The target was a NUDIX domain-containing protein from an Actinomycetes bacterium.

Target sequence: MSLSAWRSCPVCASPLQGDASHVACPACGFEQYENPAATTLALVVRGDELLLVRRAQAPRTGLWDTIGGFVDPGETAEDCVRRELREEVGAEIAGLVPLGTFASTYGETGRRTLGIAFVCRLVGDGALRLSDENDAARWFALDDLPELAFADGDDAVAALRADRAALTARLR

Starting minibinder: GIDELIDIVVYMIVQLYQVDEKVIKRMRKIFKKNPKALKKFKKKLKPYMKDKRVRKAVKKVLKKL

A model of the two together, with the target as the first chain:
């Protein structure tokens, strides 16, 4: 259901004004914006390899994914990447370089997202510790990846391949 | 109407994973007077309940009703 289809204020029932981007109630001050949710994608590299995790939970259970997630209130995208790596695979970041941003959708709900992607390198080669959100983690050759769970992951990988040498040089 | 309110709340749960407290107050008043509205609300949510974030948001809303 689009915001442009909203007729009556969900708080006070008075007529709403607005469009697909924003609705407001002149009577009670309720308003709603159609903003994408901020997410992060961590493209964790080691030489010619990319670290992927296999999803254990919906949506897209059983497909391989980059590490990342929704940005929490009060944190930066960089904070989010560090937190998600700790949570999902128990790892610390040694290097972090912005890659770009990618519009996408998430889950069966089609929630609009703005994916903020980074190229990352981990501290050491220690063992990874998975959370219950993923049931596997594996290094894949960058030129021989499995099918990824989401289109923004595909777009981010394409961007990494296009400028890999420059991006990995900056991780230092 | 009641049907539009239900659709807006489903949008908030499915797209935002949360519902404004003032909207919940209005839902509570309406659902108290119209018991079939709660059943209809739950039915409209059913296709989305595979999503963990949706389930969490639904549980929170239902506790406040």
């Amino acid at each position: 259901m689009s915001l442009s289809a909203w007729r009556s204020c969900p708080v006070c029932a008075s007529p709403l004004q607005g469009d697909a981007s924003h609705v407001a109630c002149p009577a009670c001050g309720f308003e709603q914006y159609e903003n994408p949710a901020a997410t992060t994608l961590a493209l964790v590299v080691r030489g010619d390899e990319l670290l992927l995790v296999r999803r254990a939970q919906a949506p897209r259970t059983g497909l391989w994914d980059t590490i990342g997630g929704f940005v929490d209130p009060g944190e930066t995208a960089e904070d989010c990447v560090r937190r998600e790596l700790r949570e999902e695979v128990g790892a610390e970041i040694a290097g972090l370089v912005p890659l770009g941003t990618f519009a996408s959708t998430y889950g069966e709900t089609g929630r609009r997202t703005l994916g903020i992607a980074f190229v990352c390198r981990l501290v050491g080669d220690g063992a990874l510790r998975l959370s219950d959100e993923n049931d596997a983690a594996r290094w894949f050759a960058l030129d021989d990846l499995p099918e990824l769970a989401f289109a923004d992951g595909d777009d981010a990988v394409a961007a990494l391949r296009a400028d890999r040498a420059a991006l990995t040089a900056r991780l230092r | 109407g009641i049907d539009e309110l239900i659709d807006i709340v489903v949008y908030m749960i499915v797209q935002l994973y949360q519902v404004d407290e003032k909207v919940i107050k209005r839902m509570r008043k309406i659902f108290k007077k119209n018991p079939k509205a709660l059943k209809k609300f739950k039915k409209k949510l059913k296709p989305y309940m595979k999503d963990k974030r949706v389930r969490k948001a639904v549980k929170k809303v239902l506790k406040k009703l």

All structures and binding effects described here were predicted by computation, and none was measured in an experiment.

## Trial 1: I8T and D51N

The changes I8T and D51N came out behind in the prediction against the starting design, which remained the reference (the best design so far). In the binder's first helix, Thr8 kept isoleucine's contacts with target Trp6 and Pro10, while loop residue 51 merely shifted from grazing target Tyr106 to grazing Phe70. A smaller, more polar residue 8 may suit its ring-shaped partners less well, though neither change was isolated.

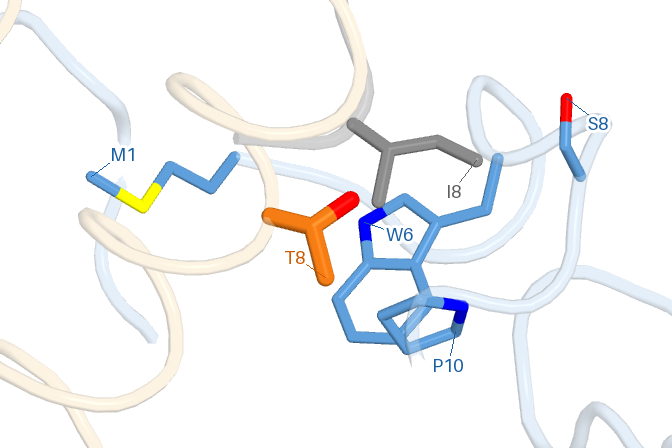
I8T, with the old side chain in gray, the new one in orange, and target Met1, Trp6, Ser8 and Pro10 in blue. Only one of the repeated predictions is pictured each time, with dashes for its possible hydrogen bonds; a bond that most other predictions lack is treated as absent in the text.

## Trial 2: K52E

K52E left predicted binding about the same. Lys52, in the binder's fourth helix, had only brushed target Gln57 and Glu133, and glutamate brushed Gln57 alone. Such loose contact probably explains why reversing the charge mattered so little.

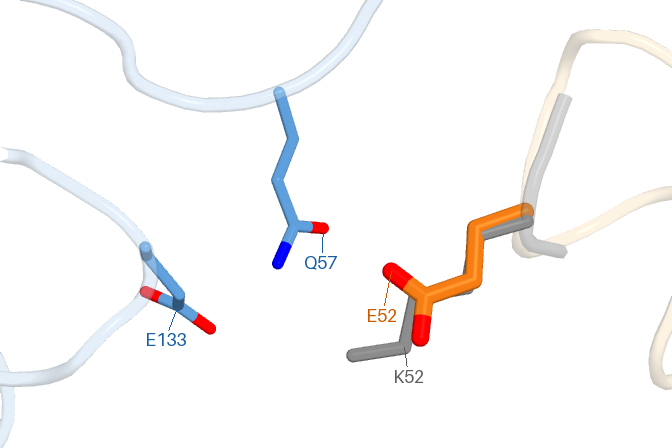
K52E beside target Gln57 and Glu133.

## Trial 3: E4H and D51Q

Together, E4H and D51Q were level with the reference in the prediction. His4, in the binder's first helix, lost glutamate's hydrogen bond to the target's Ser8 side chain but kept those to the Arg7 and Ser8 backbone, and added packing on Trp6. Binder Gln51 only skimmed the target.

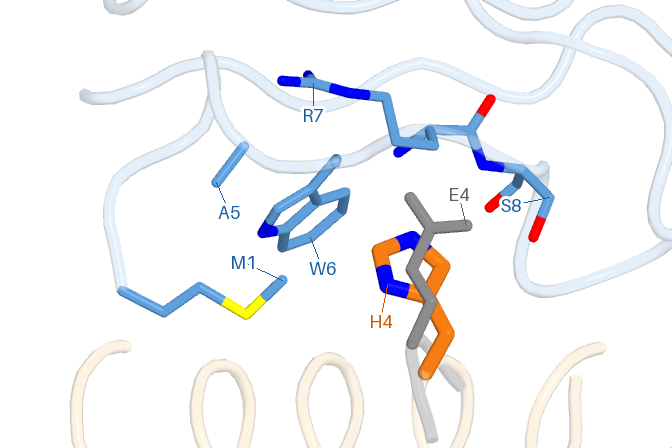
E4H with target Trp6, Arg7 and Ser8.

## Trial 4: M12H

M12H was predicted to weaken binding. Met12, in the binder's first helix, had rested against target Trp6 and Phe30. Histidine kept Phe30 and hydrogen-bonded to target Gln32, but lost Trp6. A flexible, nonpolar chain seems to fit this aromatic patch better than a polar ring.

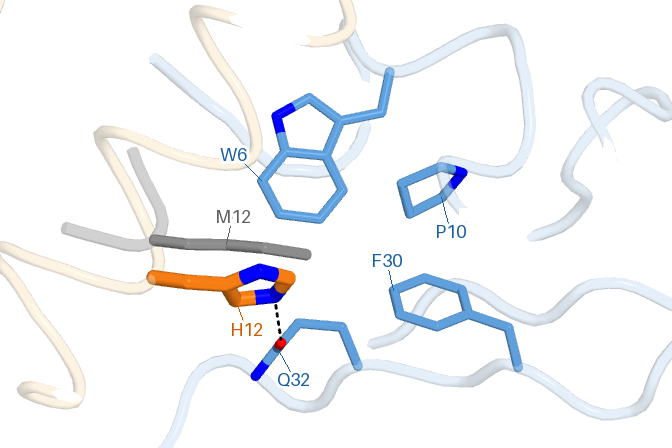
M12H among target Trp6, Pro10, Phe30 and Gln32.

## Trial 5: D7N

Predicted affinity was essentially unchanged by D7N. Both side chains reached from the binder's first helix to pack against target Met1, suggesting that this contact needed no negative charge.

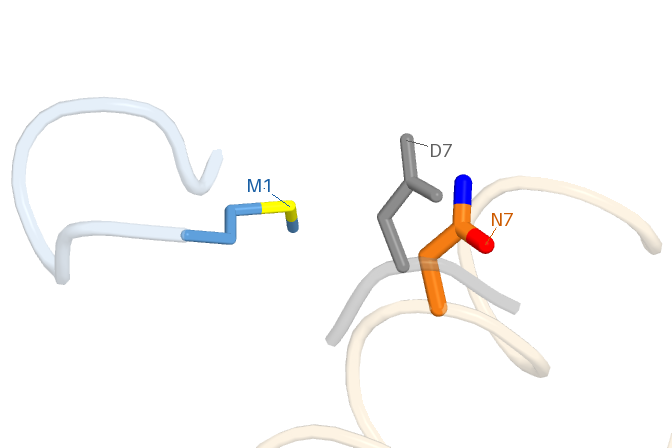
D7N next to target Met1.

## Trial 6: V14I and R53H

V14I with R53H gave a predicted gain, and this design became the reference. In the binder's first helix, the larger Ile14 still lay against target Thr109, and its backbone now hydrogen-bonded to Arg111. In the fourth helix, His53 retained contact with target Phe70 and added Tyr106, plausibly a good setting for a ring.

Elsewhere, binder Tyr11 gained a hydrogen bond to the target's Met1 backbone, while binder Gln15 lost its bonds to target Thr109 and Arg111. Neither change can be credited alone.

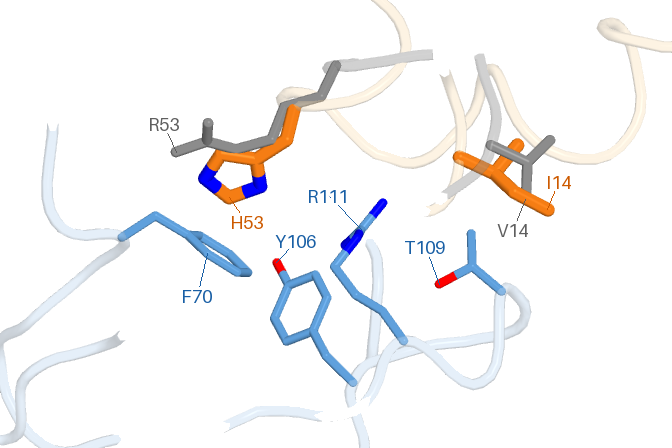
R53H and V14I with target Phe70, Tyr106, Thr109 and Arg111.

## Trial 7: I8D

The I8D variant was predicted to bind worse than the new reference. Binder Asp8 hydrogen-bonded to target Trp6 but gave up isoleucine's packing on Pro10. The new bond probably could not repay the cost of placing a charge against a nonpolar surface.

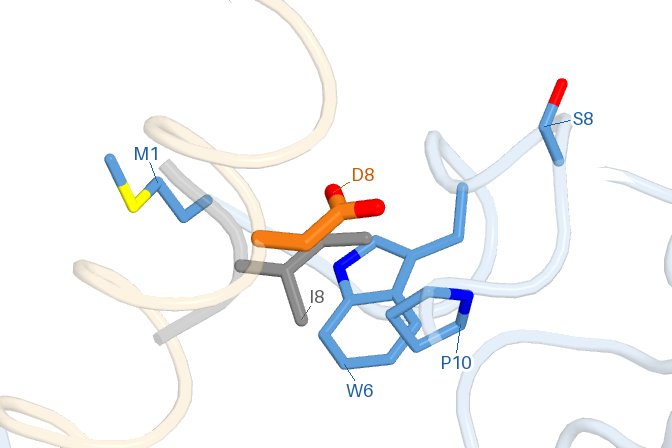
I8D near target Trp6, Ser8 and Pro10.

## Trial 8: I8D and R26S

Combining I8D with R26S produced a predicted loss. Binder Asp8 again lost target Pro10. In the binder's second helix, the short Ser26 kept arginine's contact with target Val11 and its hydrogen bond to the Pro10 backbone, but not the bond to Cys9. Since I8D had fallen behind by itself, the effect of R26S remained unclear.

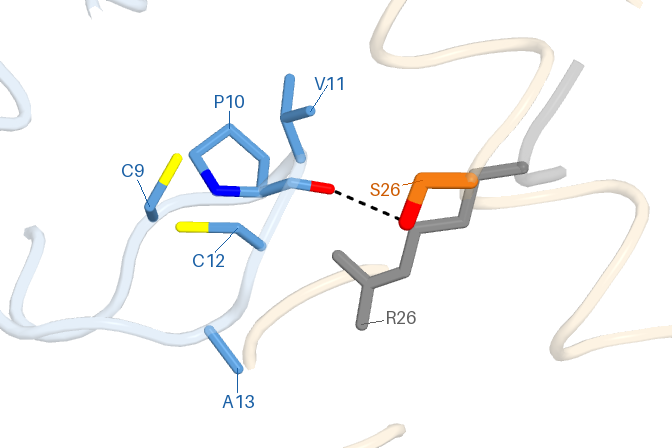
R26S beside target Cys9, Pro10 and Val11.

## Trial 9: E4R and P47D

Predicted affinity was lower with E4R and P47D. Binder Arg4 lost glutamate's hydrogen bonds to target Arg7 and Ser8, and scarcely reached Ser8 at all. Residue 47, in the binder's third helix, only grazed target Glu108 either way. The missing bonds are the likelier cause, although replacing proline could also have affected the helix.

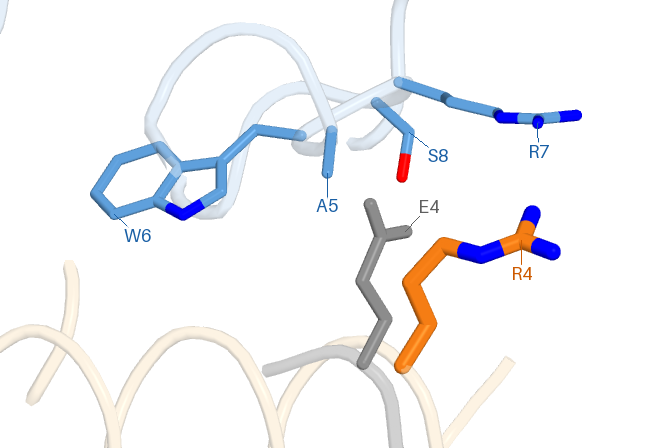
E4R with target Ala5, Trp6, Arg7 and Ser8.

## Trial 10: Q15M

Q15M made no clear difference to predicted binding. At the end of the binder's first helix, Gln15 had been only loosely near target Thr109, Arg111 and Arg112. Methionine settled against Arg111, while binder Tyr11 lost its bond to the target's Met1 backbone.

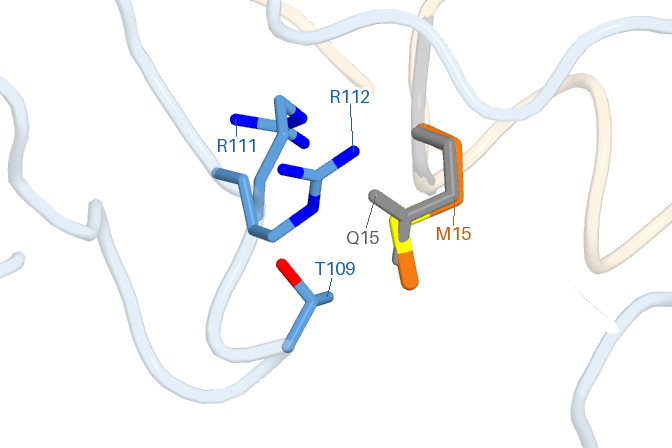
Q15M near target Thr109, Arg111 and Arg112.

## Trial 11: D7E and V23I

D7E and V23I came out about even in the prediction. The binder's longer Glu7 made closer contact with target Met1, and Ile23 in its second helix extended valine's packing from target Pro10 to Val11 and Phe30. Binder Arg26 lost target Val11, however, so some packing may simply have changed hands.

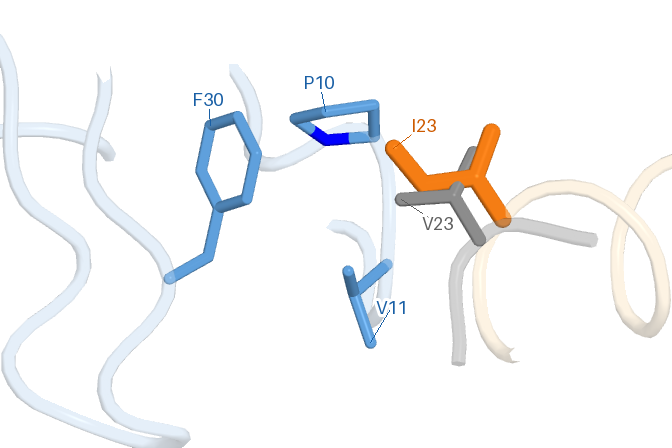
V23I with target Pro10, Val11 and Phe30.

## Trial 12: E4H and K22R

With E4H and K22R, predicted affinity held steady. Binder His4 packed against target Trp6, Arg7 and Ser8, but of glutamate's hydrogen bonds it kept only that to the Arg7 backbone. In the binder's second helix, Arg22 stayed on target Val11 and added a bond to the Cys28 backbone, possibly making up the difference.

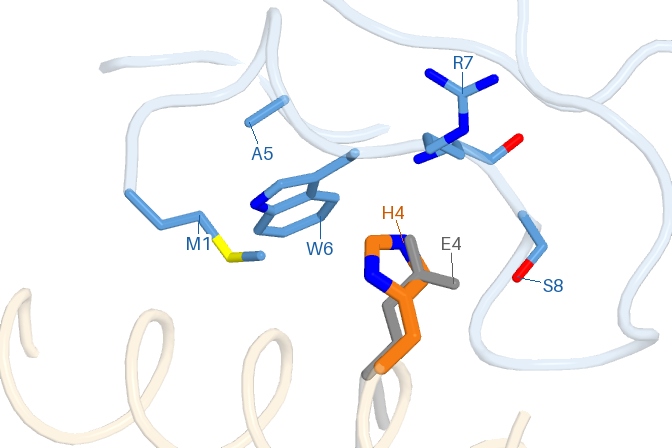
E4H alongside target Trp6, Arg7 and Ser8.

## Trial 13: H53M and V54S

The design carrying H53M and V54S was predicted to bind about as well as the reference. In the binder's fourth helix, Met53 covered target Phe70 and Tyr106 as histidine had, so a ring was apparently not essential. Neighboring residue 54 hardly met the target as either valine or serine.

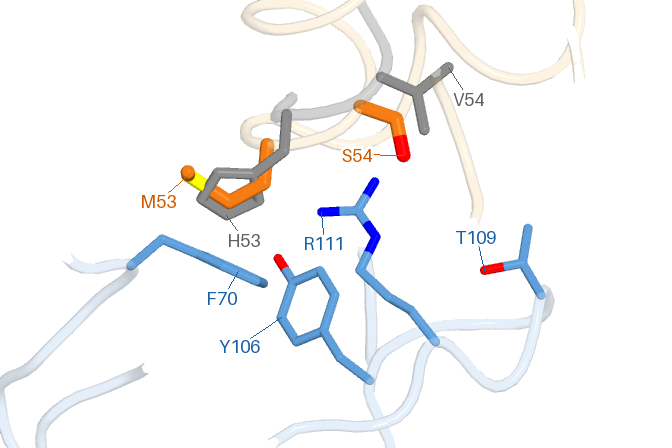
H53M and V54S with target Phe70, Tyr106, Thr109 and Arg111.

## Trial 14: L5Y and K22W

L5Y and K22W were predicted to weaken binding. Tyr5, in the binder's first helix, still met target Pro10, and binder Trp22 still met target Val11, so the large rings found no new partners. Binder Tyr17 and Arg26 lost hydrogen bonds to the target backbone at Asn35 and Pro10, respectively, perhaps because the added bulk disturbed the fit.

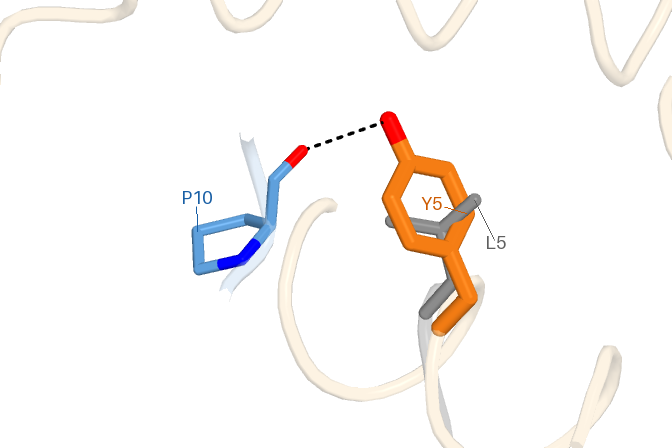
L5Y beside target Pro10.

## Trial 15: D20Q

D20Q was neutral in the prediction. Asp20, in a binder loop, had no lasting contact with the target, whereas glutamine reached its Phe30. That extra contact evidently added little.

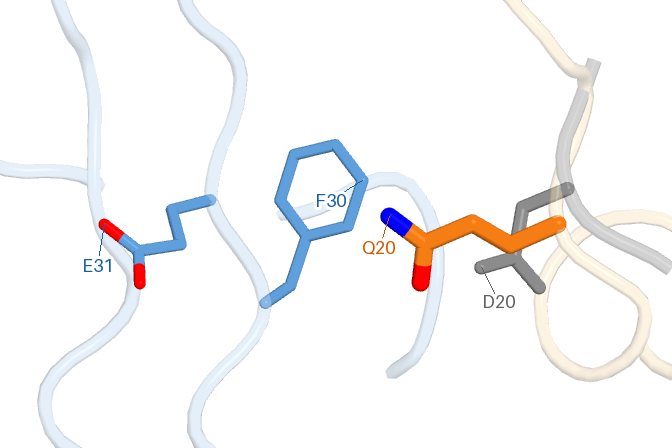
D20Q near target Phe30 and Glu31.

## Trial 16: D51E

D51E came out ahead in the prediction and joined V14I and R53H in the reference. In the preceding reference, binder Asp51 already formed a salt bridge with target Arg111. Glutamate kept it and also packed against target Tyr106. Its extra methylene probably supplied the reach to do both.

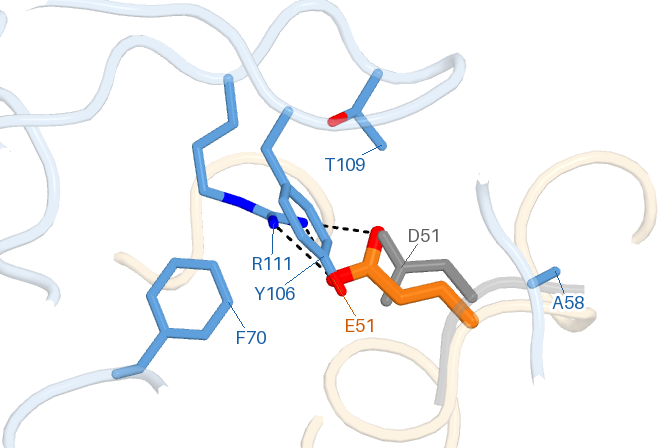
D51E among target Phe70, Tyr106, Thr109 and Arg111.

## Trial 17: E4W and Q15I

E4W with Q15I brought a large predicted loss. Binder Trp4 lay across target Ser8, Cys9, Pro10 and Ala13, but made none of glutamate's hydrogen bonds. Binder Ile15 traded packing on target Arg111 for Thr109, and bonded to Arg111 through its own backbone. As with E4R, the lost bonds at position 4 are a plausible but unisolated cause.

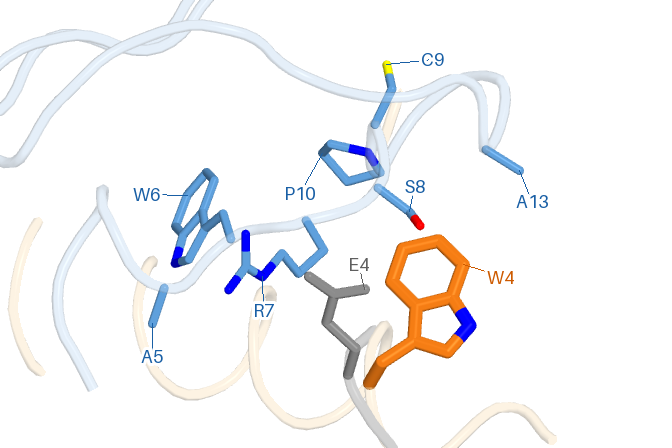
E4W with target Arg7, Ser8, Cys9, Pro10 and Ala13.

## Trial 18: Y17A

Y17A lowered predicted affinity. From the loop after the binder's first helix, Tyr17 had leaned on target Gln32 and hydrogen-bonded to Glu34 and the Asn35 backbone. Alanine, with neither ring nor hydroxyl, lost all of this and only brushed target Arg111, which likely explains the drop.

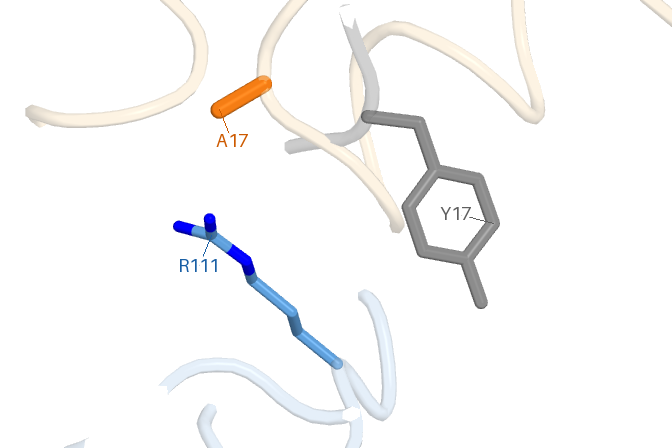
Y17A near target Arg111, with the old binder laid onto the new pose.

## Trial 19: Y11P

Y11P came out behind in the prediction. Binder Tyr11 had touched target Met1, Ser2, Trp6 and Glu34, with a hydrogen bond to Glu34. Proline retained only Met1 and, lacking a backbone amide hydrogen, may also have strained the first helix.

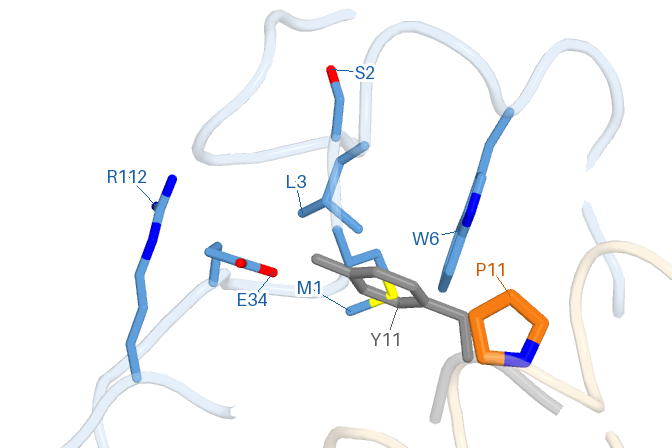
Y11P with target Met1, Ser2, Trp6 and Glu34.

## The resulting design

The best design carried V14I, D51E and R53H, and was predicted to bind far better than the start, with a confidently modelled interface.

Final sequence: GIDELIDIVVYMIIQLYQVDEKVIKRMRKIFKKNPKALKKFKKKLKPYMKEKHVRKAVKKVLKKL

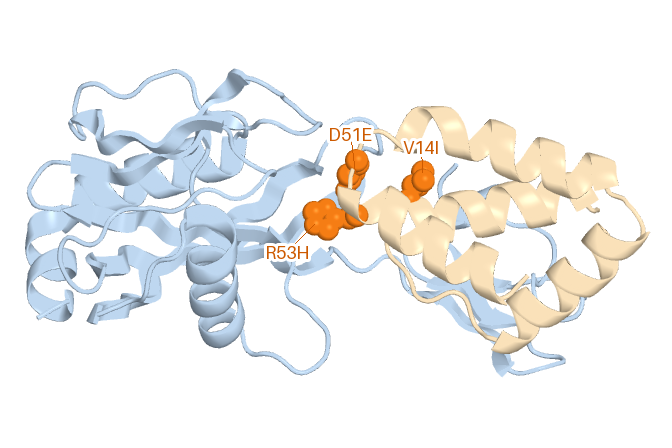
The final complex, with the target in pale blue, the binder in pale orange, and side chains that differ from the start as orange spheres.

## What this target wants

Along the binder's first helix, the predictions favored nonpolar Ile8 and Met12 against the target's Trp6, Pro10 and Phe30. Position 4 did best when it could hydrogen-bond to the target backbone around Arg7 and Ser8, as glutamate or histidine did. Binder Tyr11 and Tyr17 supplied both packing and hydrogen bonds around target Glu34.

Around target Phe70, Tyr106, Thr109 and Arg111, the predictions preferred glutamate to aspartate at binder position 51, and favored Ile14 paired with His53. Methionine also appeared acceptable at 53.

Predicted binding suffered with polar replacements at binder positions 8 or 12 and with the removal of Tyr11 or Tyr17. It also fell in paired changes that put arginine or tryptophan at 4, or large rings at both 5 and 22. Added packing at 7, 15, 20 or 23 brought no clear benefit, so the predictions favored preserving the central packing and hydrogen bonds over simply touching more of the target.